# Nanobody substitutions at the SdhE interface

The target is the FAD assembly factor SdhE from Deferribacterales.

Target sequence: MQNDPRYKKTIFLCARRAMLENELVLKKFALEYVPKHYSLDDLDDFNLFLEKIYDNDLYEVVMGLKPAESFADKYNIRFLKDIEQYASDARKLGRKLIEIYEDER

Starting nanobody, numbered sequentially rather than by an antibody scheme: QVQLQESGGGLVQAGGSLRLSCAASGRTDGVYVMGWFRQAPGKEREFVTAINTSLGFTNYADSVKGRFTISRDNAKNTAYLQMNSLKPEDTAVYYCAGGPSLSNRRSSEYGYWGQGTQVTVSS

Predicted structure:
Amino acid sequence: MQNDPRYKKTIFLCARRAMLENELVLKKFALEYVPKHYSLDDLDDFNLFLEKIYDNDLYEVVMGLKPAESFADKYNIRFLKDIEQYASDARKLGRKLIEIYEDER
Amino acid sequence: QVQLQESGGGLVQAGGSLRLSCAASGRTDGVYVMGWFRQAPGKEREFVTAINTSLGFTNYADSVKGRFTISRDNAKNTAYLQMNSLKPEDTAVYYCAGGPSLSNRRSSEYGYWGQGTQVTVSS
Repeated sequence: MQNDPRYKKTIFLCARRAMLENELVLKKFALEYVPKHYSLDDLDDFNLFLEKIYDNDLYEVVMGLKPAESFADKYNIRFLKDIEQYASDARKLGRKLIEIYEDER
Repeated sequence: QVQLQESGGGLVQAGGSLRLSCAASGRTDGVYVMGWFRQAPGKEREFVTAINTSLGFTNYADSVKGRFTISRDNAKNTAYLQMNSLKPEDTAVYYCAGGPSLSNRRSSEYGYWGQGTQVTVSS
């Protein structure tokens, strides 16, 4: 997976966020969750989702201010729900989980 | 609105340590980041560090990386700044600030401020 052009595009799109919180959550999601749960075919759909989602909408989900389901008419909520759960788990585990992400590069 | 109160400033020798506290009270709508700025006499107020209180992500100025650590106690609505290996150039008034996002490093982007606490590092 890590050498596939689709996965390289996923990493690029995750890093192109206006809000630092979104970038940090998405980078870790792409490194830890995506290889374990998404196929290469899922990456085509996930990359499209990443291109379409507005940073303010993503921030509200990442911060737990709105449920992913509230955006079902705008986005592919499968991916948004996965990000929501990942961010919720990261909030519960605190700062230590984020630092582990950096060590895996 | 949010009210911020700093404490823990003082005089310390170079190489020493201090811990600053910033207690937040009142309504926190739209305040997701707590941070610290500092201002030495004759200089502009500069970013030191900030923490997203929900996600725990941090952002540090290069000048303090590895020496300063920001943390938060959610039960007390308080941010802490542990300052180790202090240098005379760290001498400043330290201000606690509240804002909407960790991306913001300019003082104009923070909407809430404490009164400041003096940190003096002697050589």

Every statement about binding here rests on a computed assessment of a predicted structure, not on measurement.

## CDR3 against the target backbone

The first candidate applies Ser103→Ile to the starting nanobody, which is the initial template, meaning the best design so far. This CDR3 serine hydrogen-bonds to the backbone of target Ala18 and Leu20. Predicted affinity decreases sharply, and the complex cannot be modelled with confidence. Isoleucine has no hydroxyl, so it probably leaves those backbone groups without a partner.

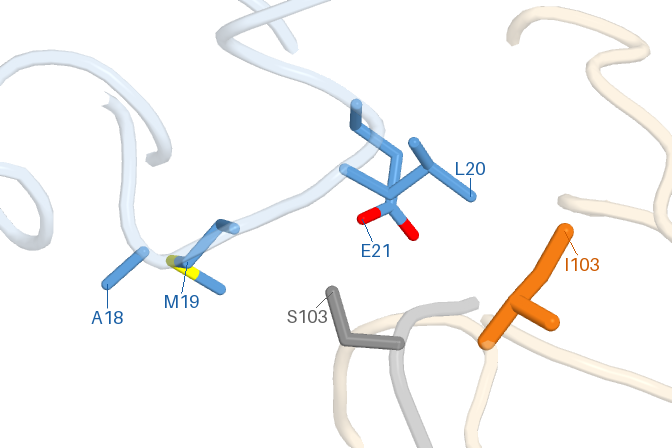
Ser103→Ile, overlaid on the template's pose near target Ala18, Met19, Leu20 and Glu21, with the old side chain gray, the new one orange and target residues blue. Each close-up shows one of several predicted models, with close polar atoms joined by dashes; only those that persist from model to model count as bonds in the text.

Ser103→Val replaces the same hydrogen-bonding serine with a smaller branched residue. The calculation strongly disfavors it and again finds no reliable pose. Reducing the bulk does not help, which suggests that the missing hydroxyl is part of the problem.

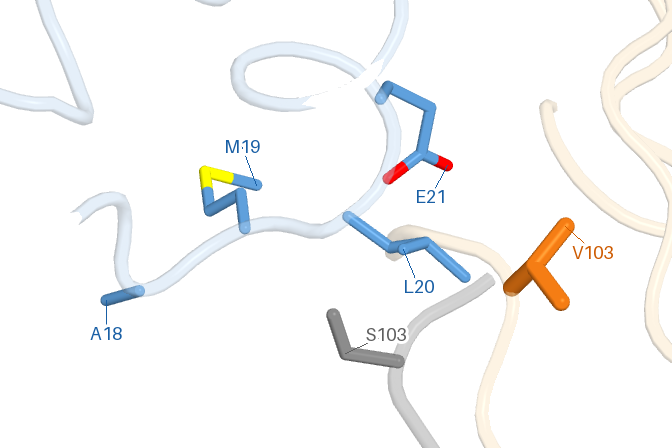
Ser103→Val, overlaid on the template's pose beside target Ala18, Met19, Leu20 and Glu21.

## The CDR2 turn and the length of CDR3

Gly56→Glu adds an acidic side chain in CDR2, at a position with no steady target contact. The candidate ranks far worse, and its placement is uncertain. Glycine can adopt backbone angles that strain other residues, so it may shape the turn that presents binder Leu55 and Phe57 to the target.

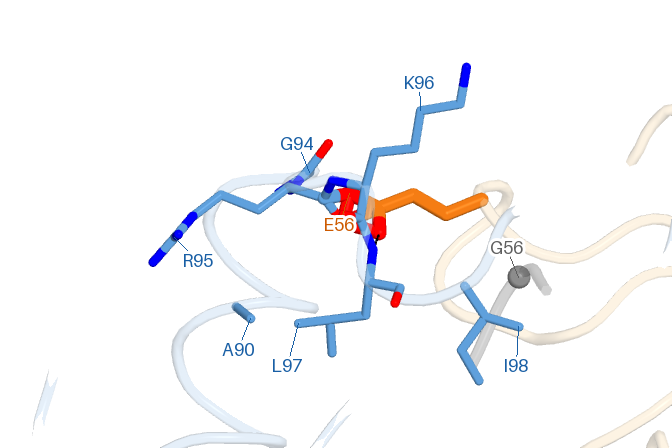
Gly56→Glu, with the target stretch from Gly94 to Ile98 and Ala90.

Pro100→Tyr alters a CDR3 residue whose backbone hydrogen-bonds to target Tyr59. This substitution is predicted to strengthen binding, and the candidate becomes the template. Tyr100 keeps the backbone bond and also packs against target Met19 and Tyr59. The large ring likely covers nonpolar surface that proline does not reach.

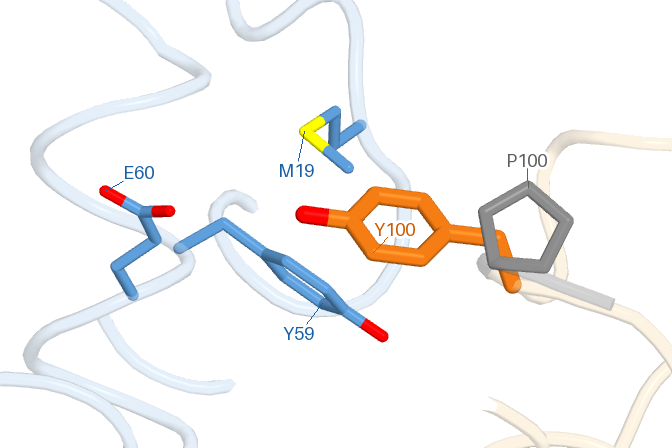
Pro100→Tyr, with target Met19, Tyr59 and Glu60.

On the Tyr100 template, Ser103→Thr adds a methyl group to the serine that bonds to the backbone of target Ala18 and Leu20. Predicted affinity decreases steeply, with no dependable pose. Threonine retains a hydroxyl, so that group alone is not sufficient. The branch may be hard to accommodate in this version of the loop.

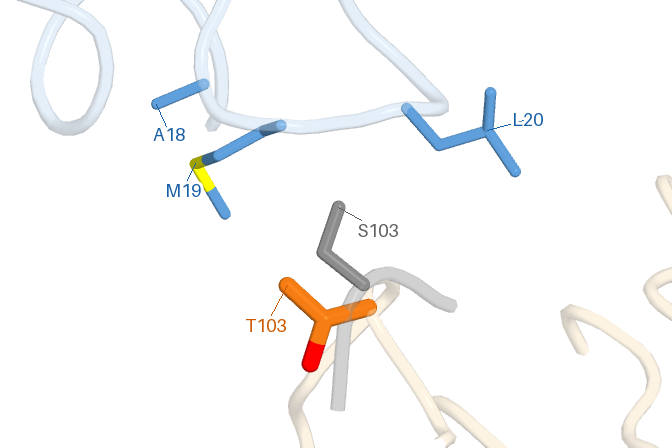
Ser103→Thr, overlaid on the template's pose near target Ala18, Met19 and Leu20.

Ser108→Asp introduces a negative charge farther along CDR3, where the serine has no persistent contact with SdhE. It is strongly disfavored by the calculation, which cannot settle on a binding mode. The contacts do not explain this result.

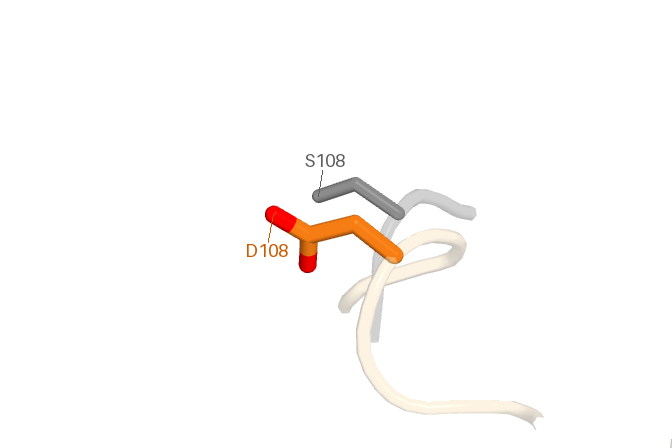
Ser108→Asp, overlaid on the template's pose, with no target residue close enough to draw.

## Around target Glu21 and Met63

The next candidate combines Val33→Thr in CDR1 with Ser54→Pro in CDR2. Val33 only grazes target Glu21, while Ser54 rests against target Met63. Together they are predicted to weaken binding greatly, and no credible complex emerges. Proline could distort the CDR2 turn, or threonine could disturb local packing, but the two effects cannot be separated.

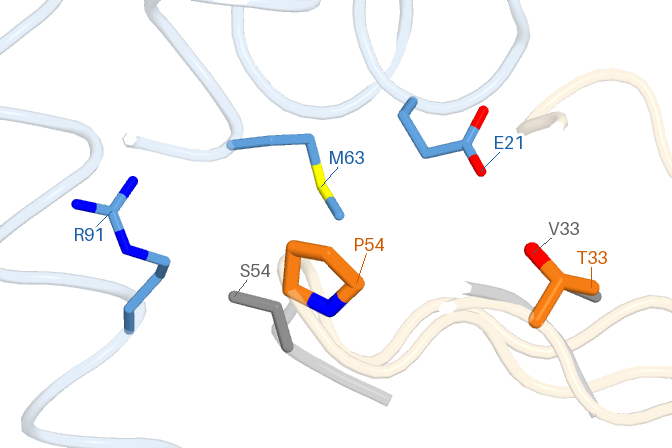
Val33→Thr and Ser54→Pro, overlaid on the template's pose with target Glu21, Met63 and Arg91.

Phe57→Arg and Ser101→Tyr change both sides of the site around target Glu21. Binder Phe57 packs against target Glu21, Leu24 and Val25, and binder Ser101 hydrogen-bonds to Glu21. The pair ranks far worse and gives no trustworthy pose. Either change is a plausible cause: arginine brings charge to a leucine and valine surface, and tyrosine is probably too long to reproduce the serine's bond.

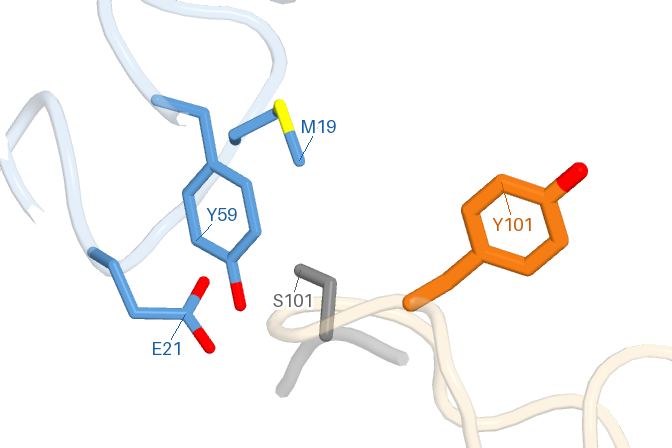
Ser101→Tyr, overlaid on the template's pose with target Met19, Glu21 and Tyr59.

Gly26→Pro is paired with Ser54→Thr. Gly26, in CDR1, makes no steady target contact, whereas Ser54 lies on target Met63. A large decrease in predicted affinity follows, and the docking is uncertain. Replacing flexible glycine with rigid proline might reshape CDR1, although this candidate cannot show which substitution is responsible.

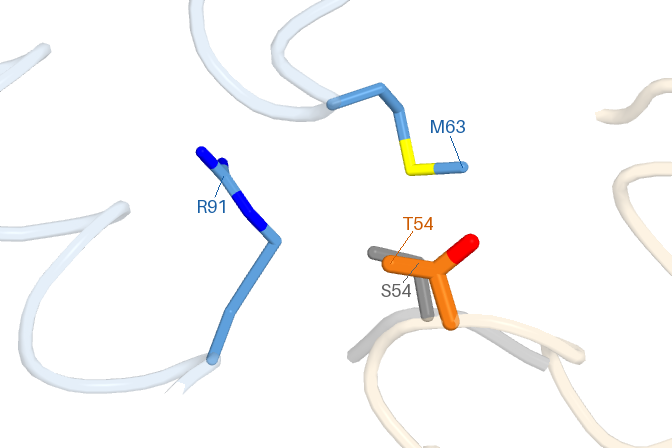
Ser54→Thr, overlaid on the template's pose next to target Met63 and Arg91.

Ser54→Val, made alone, places a small hydrophobic side chain where serine meets target Met63. The calculation favors it, and Val54 joins Tyr100 in the template. Valine keeps the Met63 contact and also reaches target Arg91. Its methyl groups probably suit methionine and the aliphatic part of arginine better than a hydroxyl does. Threonine has nearly the same shape, so the preceding result may reflect either its polarity or the accompanying Pro26.

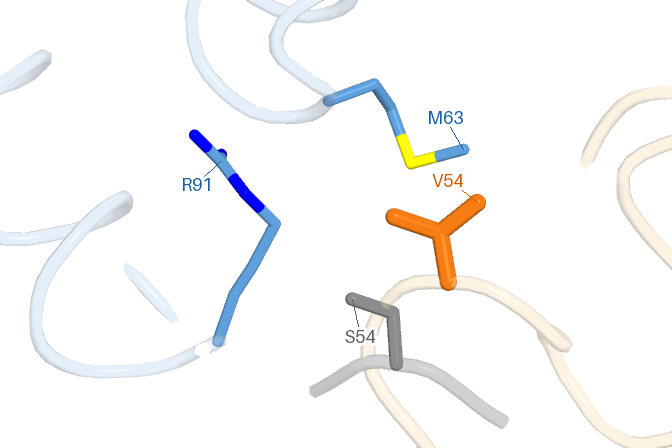
Ser54→Val, with target Met63 and Arg91.

Asn52→His changes a CDR2 residue that, in this template, hydrogen-bonds to target Glu21 and Tyr59 and packs against Glu21 and Met63. Predicted affinity decreases. Histidine preserves that packing and the Tyr59 bond but loses the bond to Glu21, and binder Leu55 no longer contacts Met63. The bulkier ring seems unable to match the geometry of the asparagine amide and may displace its neighbor.

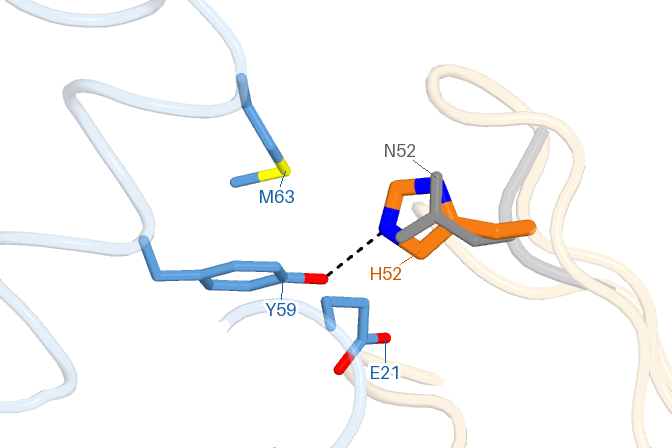
Asn52→His, with target Glu21, Tyr59 and Met63.

## Aromatic contacts

Tyr32→Phe removes the hydroxyl from a CDR1 ring that lies against target Met63 and Leu65. The change is predicted to weaken binding severely, leaving the pose unresolved. The contacts offer no clear reason, since phenylalanine could in principle pack in the same way. The hydroxyl may help orient the ring or the loop.

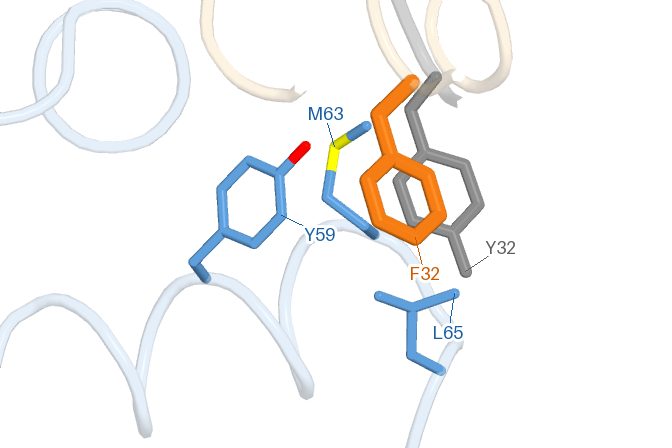
Tyr32→Phe, with target Tyr59, Met63 and Leu65.

Tyr100→His shrinks the CDR3 ring that packs against target Met19 and Tyr59, at the position whose backbone bonds to Tyr59. Predicted affinity is essentially unchanged, and the template keeps tyrosine. Histidine retains both the backbone bond and the packing on Tyr59 but gives up Met19. This suggests that a ring against Tyr59 matters more than the reach to Met19.

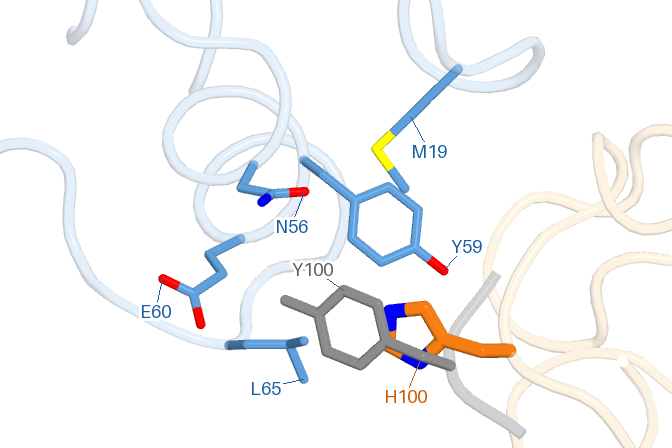
Tyr100→His, with target Met19, Asn56, Tyr59, Glu60 and Leu65.

Phe57→His makes a CDR2 ring smaller and more polar. In the current template, the phenylalanine contacts target Glu21, Leu24, Val25 and Tyr101. The candidate ranks far worse, with no well-defined complex. This largely nonpolar patch appears to need a hydrophobic partner, a reading that also fits the earlier candidate containing Arg57.

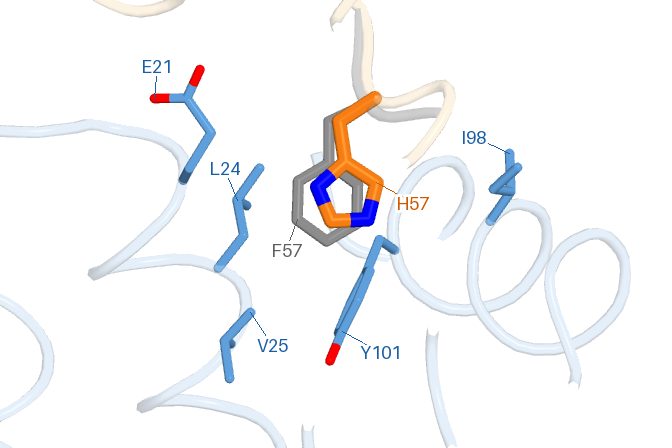
Phe57→His, overlaid on the template's pose with target Glu21, Leu24, Val25, Ile98 and Tyr101.

## CDR3 and the interface periphery

Ser103→Thr is now combined with Arg105→Ile. Ser103 bonds to the backbone of target Ala18 and Leu20, while Arg105 has no lasting target contact. Predicted affinity increases, and both substitutions enter the template. Thr103 keeps the bond to Leu20 but not to Ala18, and Ile105 makes no steady contact either, so the contacts do not account for the gain.

Threonine at this position was strongly disfavored earlier, on a template that had neither Ile105 nor Val54. Its effect therefore seems to depend on context, perhaps on how the loop is held. No candidate tests Ile105 alone, so the credit belongs to the pair.

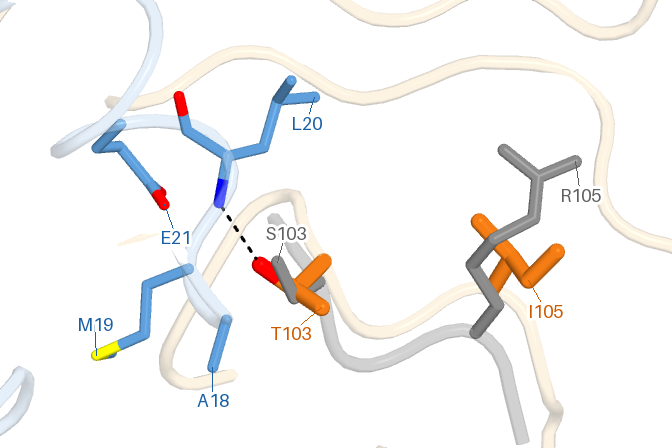
Ser103→Thr and Arg105→Ile, with target Ala18, Met19, Leu20 and Glu21.

Asp29→Phe in CDR1 and Asn104→Ser in CDR3 replace residues that do not consistently touch the target. The calculation strongly disfavors the combination and cannot place the nanobody reliably. An altered loop conformation is possible, but the contacts point to neither substitution.

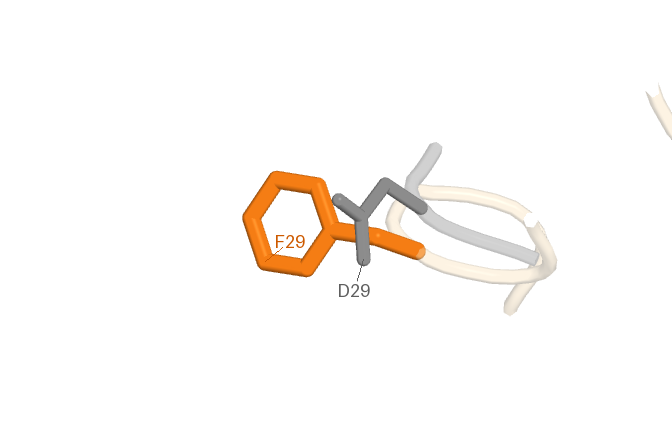
Asp29→Phe, overlaid on the template's pose, with no target residue near enough to show.

Tyr110→Gly removes a large side chain near the end of CDR3 that has no steady contact with SdhE. It is predicted to weaken binding greatly. Gly110 also stays clear of the target, but the nanobody shifts. Binder Ser101 loses its hydrogen bond to target Glu21 and gains packing against target Tyr59, while binder Leu55 loses target Arg91. Tyr110 probably supports CDR3 from within the nanobody, so its removal is felt at the interface.

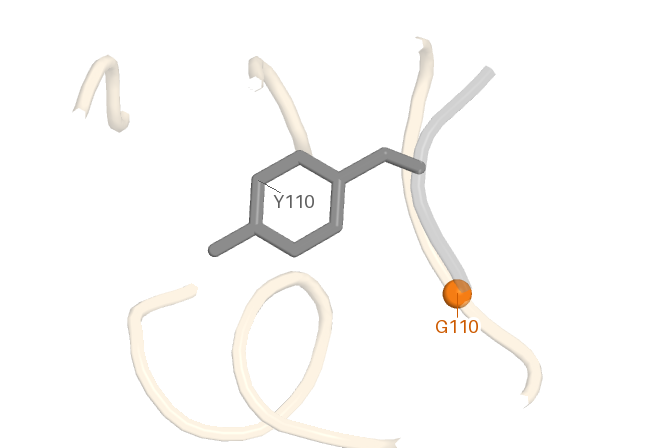
Tyr110→Gly, with no target residue within drawing range.

## The resulting complex

The best design overall carries Ser54→Val, Pro100→Tyr, Ser103→Thr and Arg105→Ile. It ranks far better than the starting nanobody, and its interface is predicted with confidence.

Final sequence: QVQLQESGGGLVQAGGSLRLSCAASGRTDGVYVMGWFRQAPGKEREFVTAINTVLGFTNYADSVKGRFTISRDNAKNTAYLQMNSLKPEDTAVYYCAGGYSLTNIRSSEYGYWGQGTQVTVSS

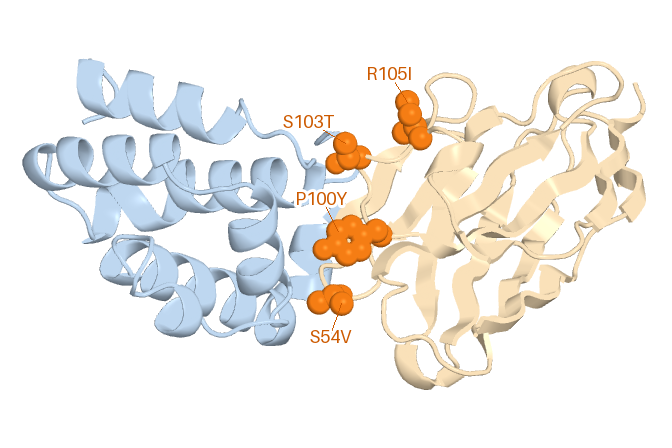
The whole final complex, with the target pale blue, the nanobody pale orange and the side chains that differ from the start as orange spheres.

## What SdhE wants from a binder

The predictions favor a polar center surrounded by hydrophobic packing. At the center, target Glu21 accepts hydrogen bonds from binder Asn52, Ser101 and the backbone of Leu102. Compact polar side chains appear to suit positions 52 and 101, and both candidates with a modelled loss of a Glu21 bond rank worse.

Around this center, binder Tyr32 covers target Met63 and Leu65, and the calculation prefers it to phenylalanine. A small hydrophobic residue, valine, is favored at binder position 54 against Met63, although its Arg91 contact is absent from the final model. Binder Leu55 packs against target Glu21, Val62, Met63 and Arg91, and binder Leu102 and Asn59 lie against target Leu20. Position 57 appears to need a nonpolar ring over target Leu24 and Val25. Position 100 favors a ring against target Tyr59, with tyrosine and histidine about equal. Position 103 favors a small hydroxyl-bearing residue that bonds to the target backbone at Leu20: serine, or threonine in the design that also has Val54 and Ile105.

The predictions argue against isoleucine or valine at binder position 103, histidine at 52 or 57, and acidic residues at 56 or 108. They also favor keeping Tyr110. Residues with little target contact cannot be assumed free to change, probably because some of them hold the binding loops in shape.